Student: What is the target, and how does the starting design sit against it?

The target is a co-chaperone DjlA N-terminal domain-containing protein from Myxococcota, possibly just one domain of it: MHEQDKAILQSLVSVAWADGAFEQREREMLEALIESFGASEEDAVEIRTYADKERTLEDIPLTELSADDRRLLIQHAVVLSWVDGVQHEKEIQFLERLREQLNIPEDEAKSLIEVANHRAKNLLKLLEEEAAKE

The starting design is a 74-residue minibinder: SEEEIRALEEERGLKQRIAFLAGVLRADLIMDQVAESGKDDPEAKRKAERTADNAKRKVRRIKKEYEAKIAALQ

Structure prediction before any mutation:
Amino acid sequence: MHEQDKAILQSLVSVAWADGAFEQREREMLEALIESFGASEEDAVEIRTYADKERTLEDIPLTELSADDRRLLIQHAVVLSWVDGVQHEKEIQFLERLREQLNIPEDEAKSLIEVANHRAKNLLKLLEEEAAKE
Amino acid sequence: SEEEIRALEEERGLKQRIAFLAGVLRADLIMDQVAESGKDDPEAKRKAERTADNAKRKVRRIKKEYEAKIAALQ
């Protein structure tokens, strides 16, 4: 697994823990990501072990993330928050905390989140279209 | 049995969203790494496309799996 990929996955784990409990569906999402990234057995164990310990936003390895990586991270945190098919009010407050941790200016973060929400809705629409295919 | 069918429909939806979003996230990260390298990398672009296509196939596979489970309950 690419070193940047590992940093991104660990950051997403920290986001998931900080956004609430790390429950069955978050664990299933992590396993799907590990598989999609083609992680070696060694890397998969490392990431699972990382996820077994309670994490906070301060666990995000900021020195490993470029400015573009941080923008990508917040956008994917928004997209992944739609895993229930809806976005909850409490996640909006959480995303402000994430913005602060990533040092993204308020105006830029508002734009990124708005675009990511629009993308998430489109992705769910595409999913429904794909599920309807025979 | 109606309660069981509803639970399977909710489970299907969740598994489909997980598979689709995980594949999209991976494809996005591949393309971000290509952009950051500043180099043309057509193999990475094909990998991102395959990742997105695999996610779509998983969505259809999950649909058929759960249709069979629901049919078994009548």

Tutor: Every structure and binding effect we discuss is a computational prediction, with no measurement behind it. The binder's first helix makes most of the interface, laying F20, V24, L25 and L29 against largely hydrophobic parts of the target's helices, while R17 reaches the target loop at V83. Binder K15, R26 and D28 form salt bridges with target E28, D5 and R119. The second helix meets the target mainly near its C-terminus, around E130.

Each round makes substitutions in the parent sequence, the best design so far, and is compared with it.

Student: What does R17H do, in the binder's first helix?

Tutor: The predicted effect is negative, so it is not kept. Arginine hydrogen-bonds to the backbone of target V83 and lies along D84, G85, L124 and L127. Histidine keeps the hydrogen bond but loses D84 and G85, which suggests that this loop suits a longer side chain, perhaps a positive one near the aspartate.

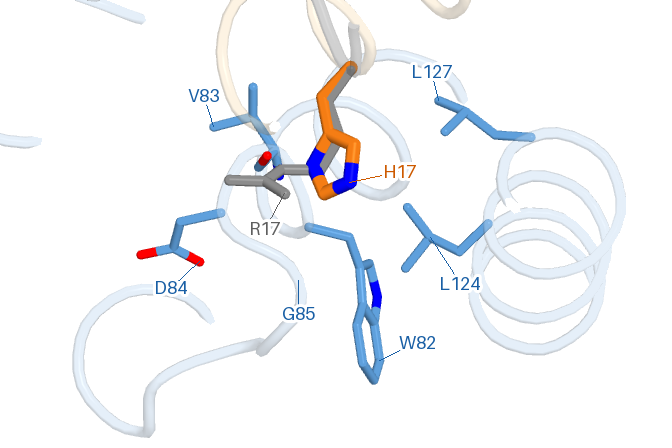
Binder R17H near target V83, D84 and G85, with the old side chain gray, the new one orange and target residues blue. In every panel, a dashed line is a polar contact in that particular model; some don't hold up in repeat predictions, and the text doesn't count them.

Student: And F20I, a turn further along?

Tutor: The modelled interface deteriorates, and F20 stays. Its ring covers target L123, L126 and L127, whereas isoleucine reaches only L127. A smaller, branched side chain probably leaves too much of this leucine patch uncovered.

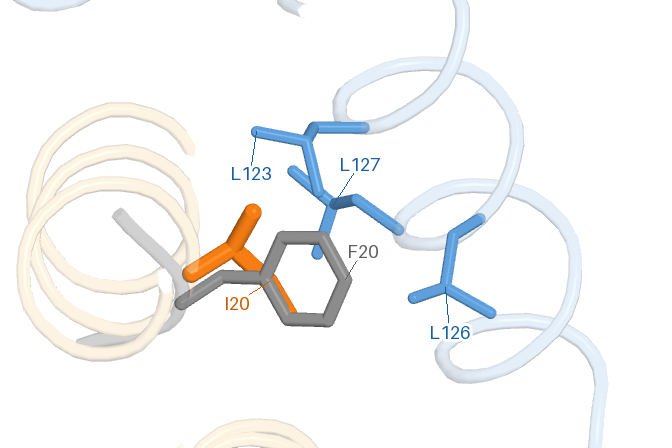
Binder F20I beside target L123, L126 and L127.

Student: What about R60Y, in the second helix?

Tutor: It is predicted to be neutral, leaving the parent sequence in place. Arginine forms a salt bridge with target E130 but also sits near the like charge of K133. Tyrosine only grazes K133 and E134, so losing an attraction and a repulsion together may even out.

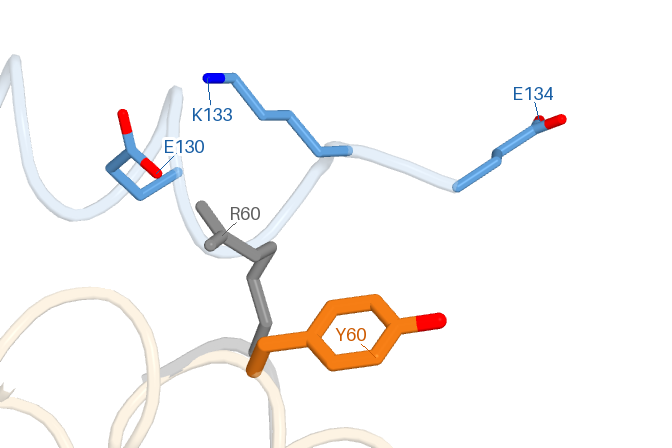
Binder R60Y with target E130, K133 and E134.

Student: Suppose R60M comes together with K63W?

Tutor: The pair is predicted to be deleterious and is dropped. Both new side chains rest against target E134, giving up the R60 salt bridge and the hydrogen bonds from K63 to the backbone of target A131 and K133. Since position 60 tolerates tyrosine, I suspect the loss of K63, but neither substitution is tested alone.

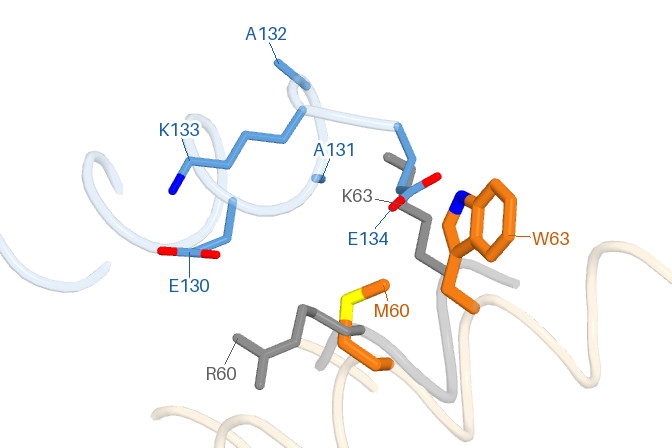
Binder R60M and K63W beside target residues E130 to E134.

Student: Back in the first helix, how does A22G fare?

Tutor: The predicted effect is negligible, and A22 remains. Its methyl group nestles against target A32 and L33, while glycine merely brushes L33 and S36. That small contact apparently contributes little.

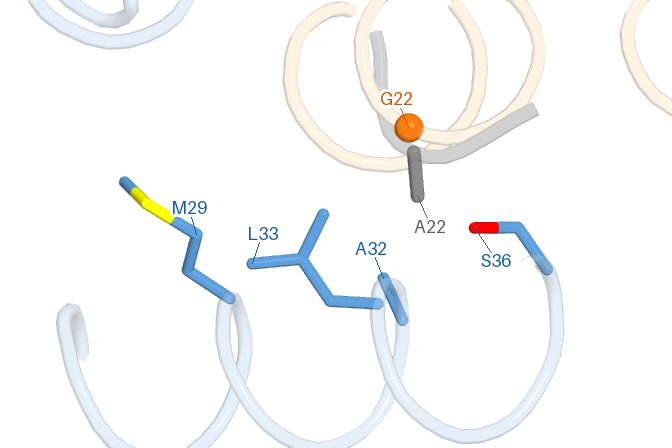
Binder A22G near target A32, L33 and S36.

Student: What happens with V24I and L25I together?

Tutor: The modelled interface improves, and this becomes the parent sequence. The partners are unchanged: target L123 for position 24, and L33, H76 and L80 for position 25. Elsewhere, binder L21 gains contact with target L123, binder D32 no longer sits near the like charge of target D69, and hydrogen bonds to target H76 and S66 disappear. A closer hydrophobic fit is plausible, but neither substitution can take the credit alone.

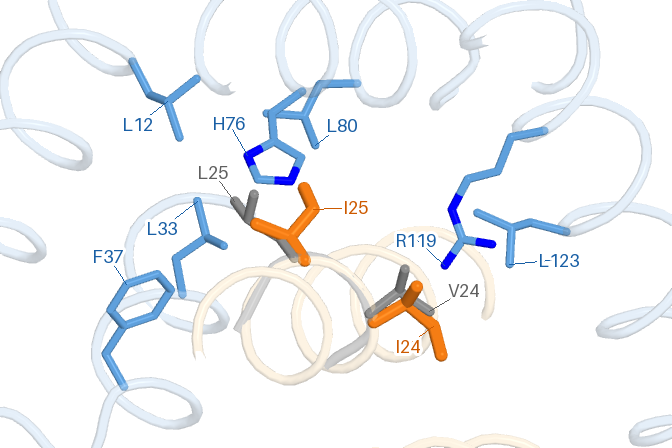
Binder V24I and L25I among target L33, H76, L80 and L123.

Student: Does the design change with L14I and K56H, one in each helix?

Tutor: Yes, the predicted effect is negative, so both are discarded. Position 14 still touches target R25, and position 56 still touches E130. The contacts do not explain the result or show which substitution is responsible.

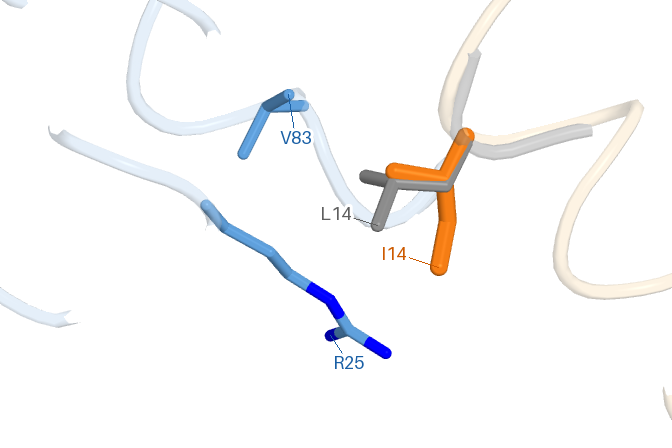
Binder L14I with target R25 and V83.

Student: And Q33H, late in the first helix?

Tutor: This one is predicted to be neutral and is not adopted. Glutamine hydrogen-bonds to target Q4 and D5, and histidine keeps the bond to D5 while leaning against Q4. Either polar side chain seems adequate here.

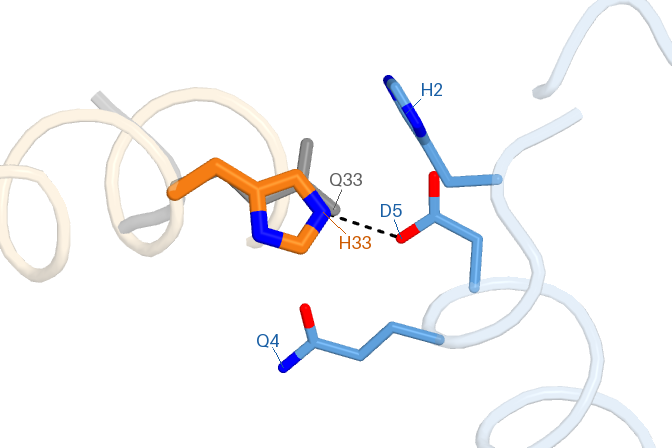
Binder Q33H near target H2, Q4 and D5.

Student: What if position 24 changes again, with I24M?

Tutor: Methionine is predicted to be beneficial and joins the parent sequence. Like isoleucine, it lies against target L123. Its longer, flexible chain may fit that leucine more comfortably, though the contacts offer no clear explanation: a few are even lost elsewhere, including that of binder I25 with target L33.

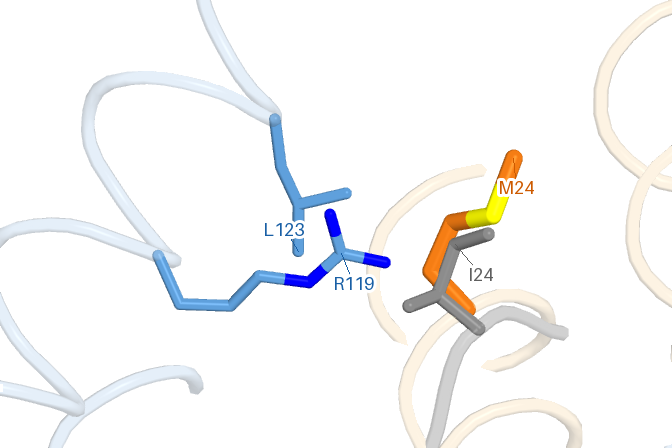
Binder I24M beside target R119 and L123.

Student: What does the charge reversal K15D do?

Tutor: The modelled interface is about as good as before, and K15 stays. A salt bridge with target E28 gives way to two neighboring negative charges, which would ordinarily be unfavorable. Perhaps water screens the pair; a salt bridge in a model need not be important.

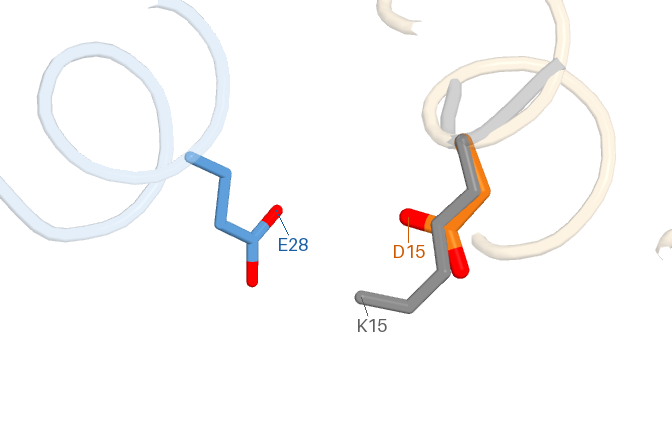
Binder K15D with target E28.

Student: How about R26Q with L29M?

Tutor: Together they are predicted to be neutral, so neither is carried forward. Glutamine keeps arginine's contacts with target S36 and F37 but loses the salt bridge to D5. Methionine keeps leucine's contacts with target I8 and F37 and adds D5 and H76. A loss and a gain may cancel, or both may be unimportant.

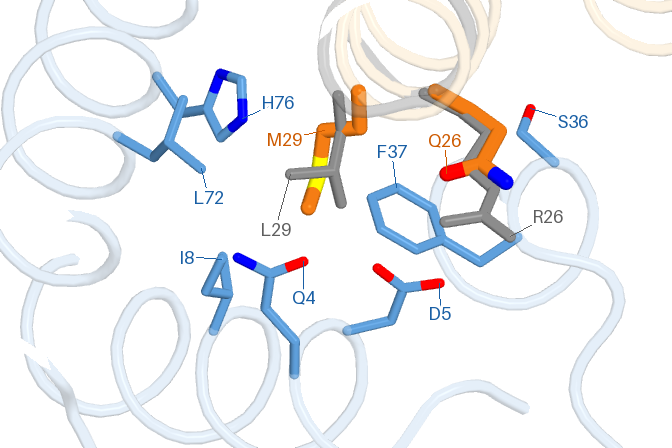
Binder R26Q and L29M among target D5, I8, S36, F37 and H76.

Student: Returning to position 20, what comes of F20W?

Tutor: The predicted effect is close to nil, and the parent sequence stands. Tryptophan covers the same target leucines as phenylalanine, reaches E130 and hydrogen-bonds to the backbone of L123. The patch seems to accept a larger aromatic ring without rewarding the extras.

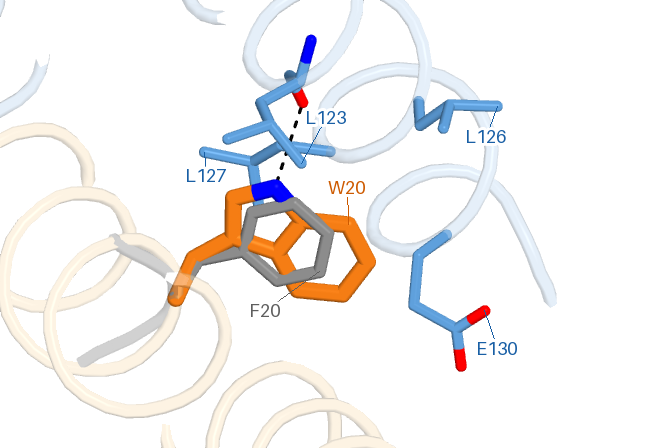
Binder F20W with target L123, L126, L127 and E130.

Student: And R17H combined with R60H?

Tutor: The modelled interface deteriorates, so both arginines stay. Binder H17 again misses target D84 and G85, while H60 trades the salt bridge with E130 for a hydrogen bond. R17H is unfavorable by itself in the earlier round, so it could account for this result without any harm from R60H.

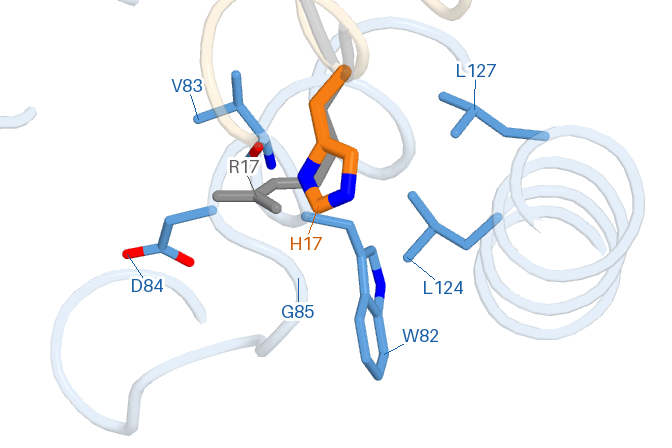
Binder R17H near target V83, D84, G85, L124 and L127.

Student: What about F20L?

Tutor: It is predicted to be strongly deleterious and is set aside. Leucine retains target L123 and L127 but loses L126, and binder R17 and L21 lose their contacts with L127 and L123, respectively. Both aliphatic replacements miss L126 and do worse, whereas both aromatic rings reach it, so broad coverage probably matters. The contacts do not explain why leucine's penalty is so large.

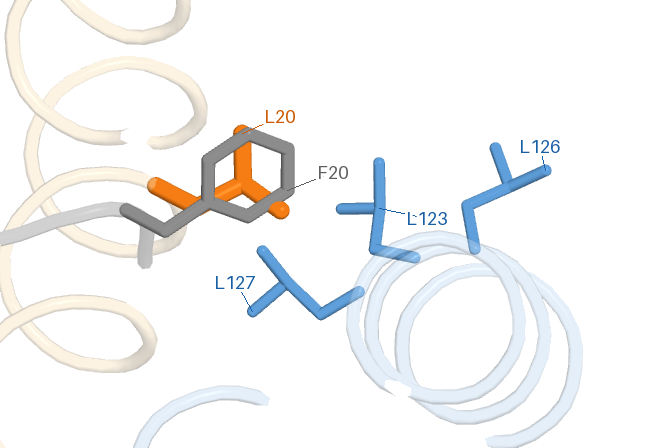
Binder F20L against target L123, L126 and L127.

Student: How does L29I fare?

Tutor: The modelled interface neither improves nor deteriorates appreciably, so L29 stays. Isoleucine keeps target F37 and exchanges I8 for H76. Along with the methionine result, this suggests some freedom among medium-sized hydrophobic side chains.

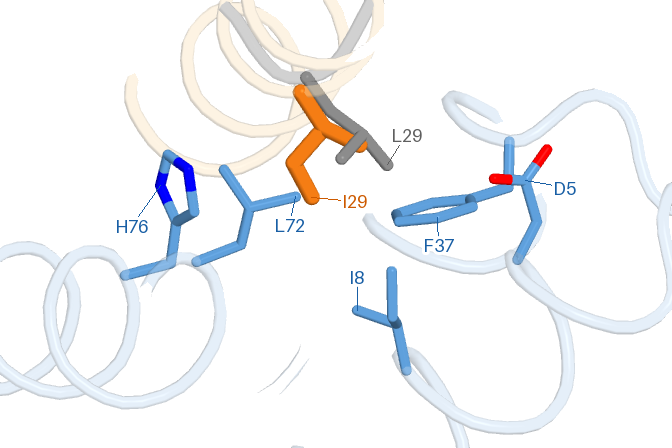
Binder L29I among target I8, F37 and H76.

Student: And V59F, in the second helix?

Tutor: The predicted effect is negative, and valine is retained. Phenylalanine adds target L127 to valine's contacts with E130 and A131. However, the first helix's contacts shift: binder L21 gains target V79 and W82, while R17 loses G85 and I25 loses L80. The bulky ring may push the binder into a less favorable seating.

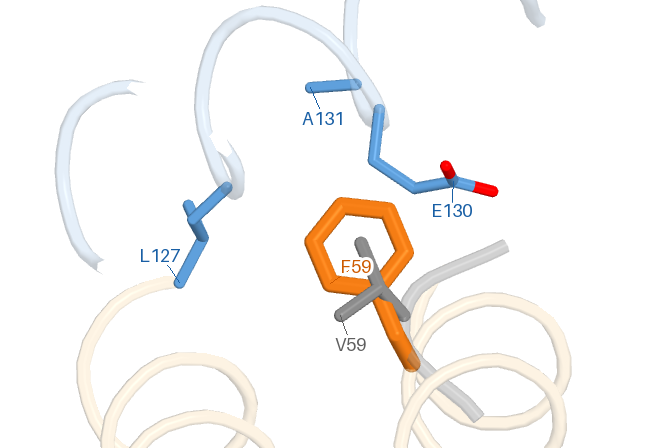
Binder V59F beside target L127, E130 and A131.

Student: What does D28E do, in the first helix?

Tutor: It is predicted to be beneficial and enters the parent sequence. Both acids form a salt bridge with target R119, but glutamate's extra methylene may allow better geometry, and it generally suits helices better. Binder I18 gains target V83, and L21 gains V79 and W82, while I25 loses L80. Those same shifts accompany V59F, so they cannot by themselves explain the improvement.

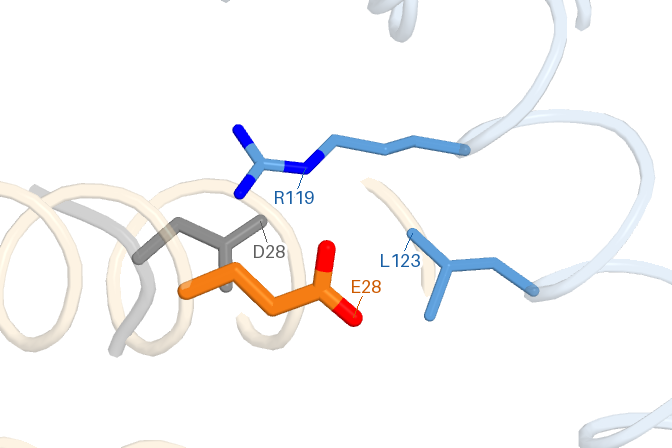
Binder D28E near target R119 and L123.

Student: And D32N, a turn away?

Tutor: The modelled interface deteriorates, so D32 is kept. In this parent sequence, binder D32 also forms a salt bridge with target R119. Asparagine loses it and touches L72 instead, while binder L21 loses target V79, W82 and L124. Since the two side chains are similar in size, the negative charge is probably what matters.

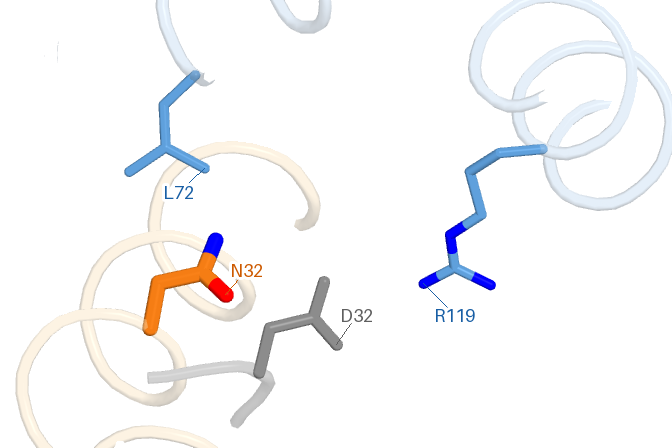
Binder D32N with target L72 and R119.

Student: Which design comes out best overall?

Tutor: The one carrying V24M, L25I and D28E. It is predicted to be far better than the start, and its interface is modelled with confidence.

Its sequence is: SEEEIRALEEERGLKQRIAFLAGMIRAELIMDQVAESGKDDPEAKRKAERTADNAKRKVRRIKKEYEAKIAALQ

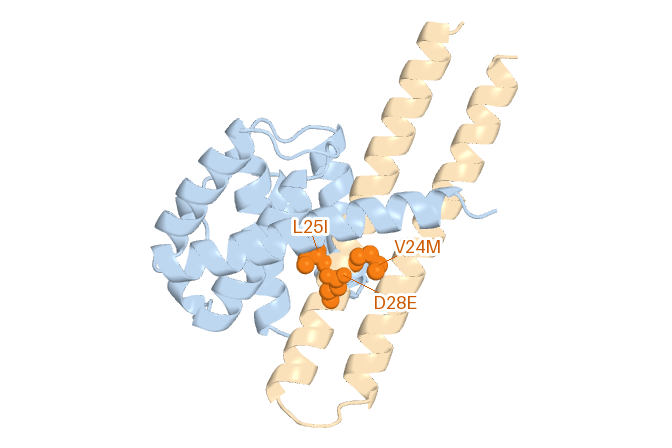
The final complex, with the target pale blue, the binder pale orange and the side chains that differ from the start as orange spheres.

Student: So what does this target want from a binder?

Tutor: The predictions favor a first helix that covers the target's hydrophobic surface, with charged side chains at particular sites. Binder position 20 wants an aromatic ring across target L123, L126 and L127. Methionine is favored at 24, against L123, and isoleucine at 25, against H76 and V79, although that isoleucine is only tested as part of a pair. Arginine is preferred over histidine at 17, along the target's V83 to G85 loop. Glutamate at 28 and aspartate at 32 together engage target R119.

Binder positions 15, 22, 29, 33 and 60 appear tolerant of the alternatives tried, apart from uncertainty over pairs involving 60. The predictions argue against isoleucine or leucine at 20, removing the charge at 32 and putting a bulky ring at 59. More tentatively, they favor keeping K63, which bonds to the backbone at the target's C-terminal end.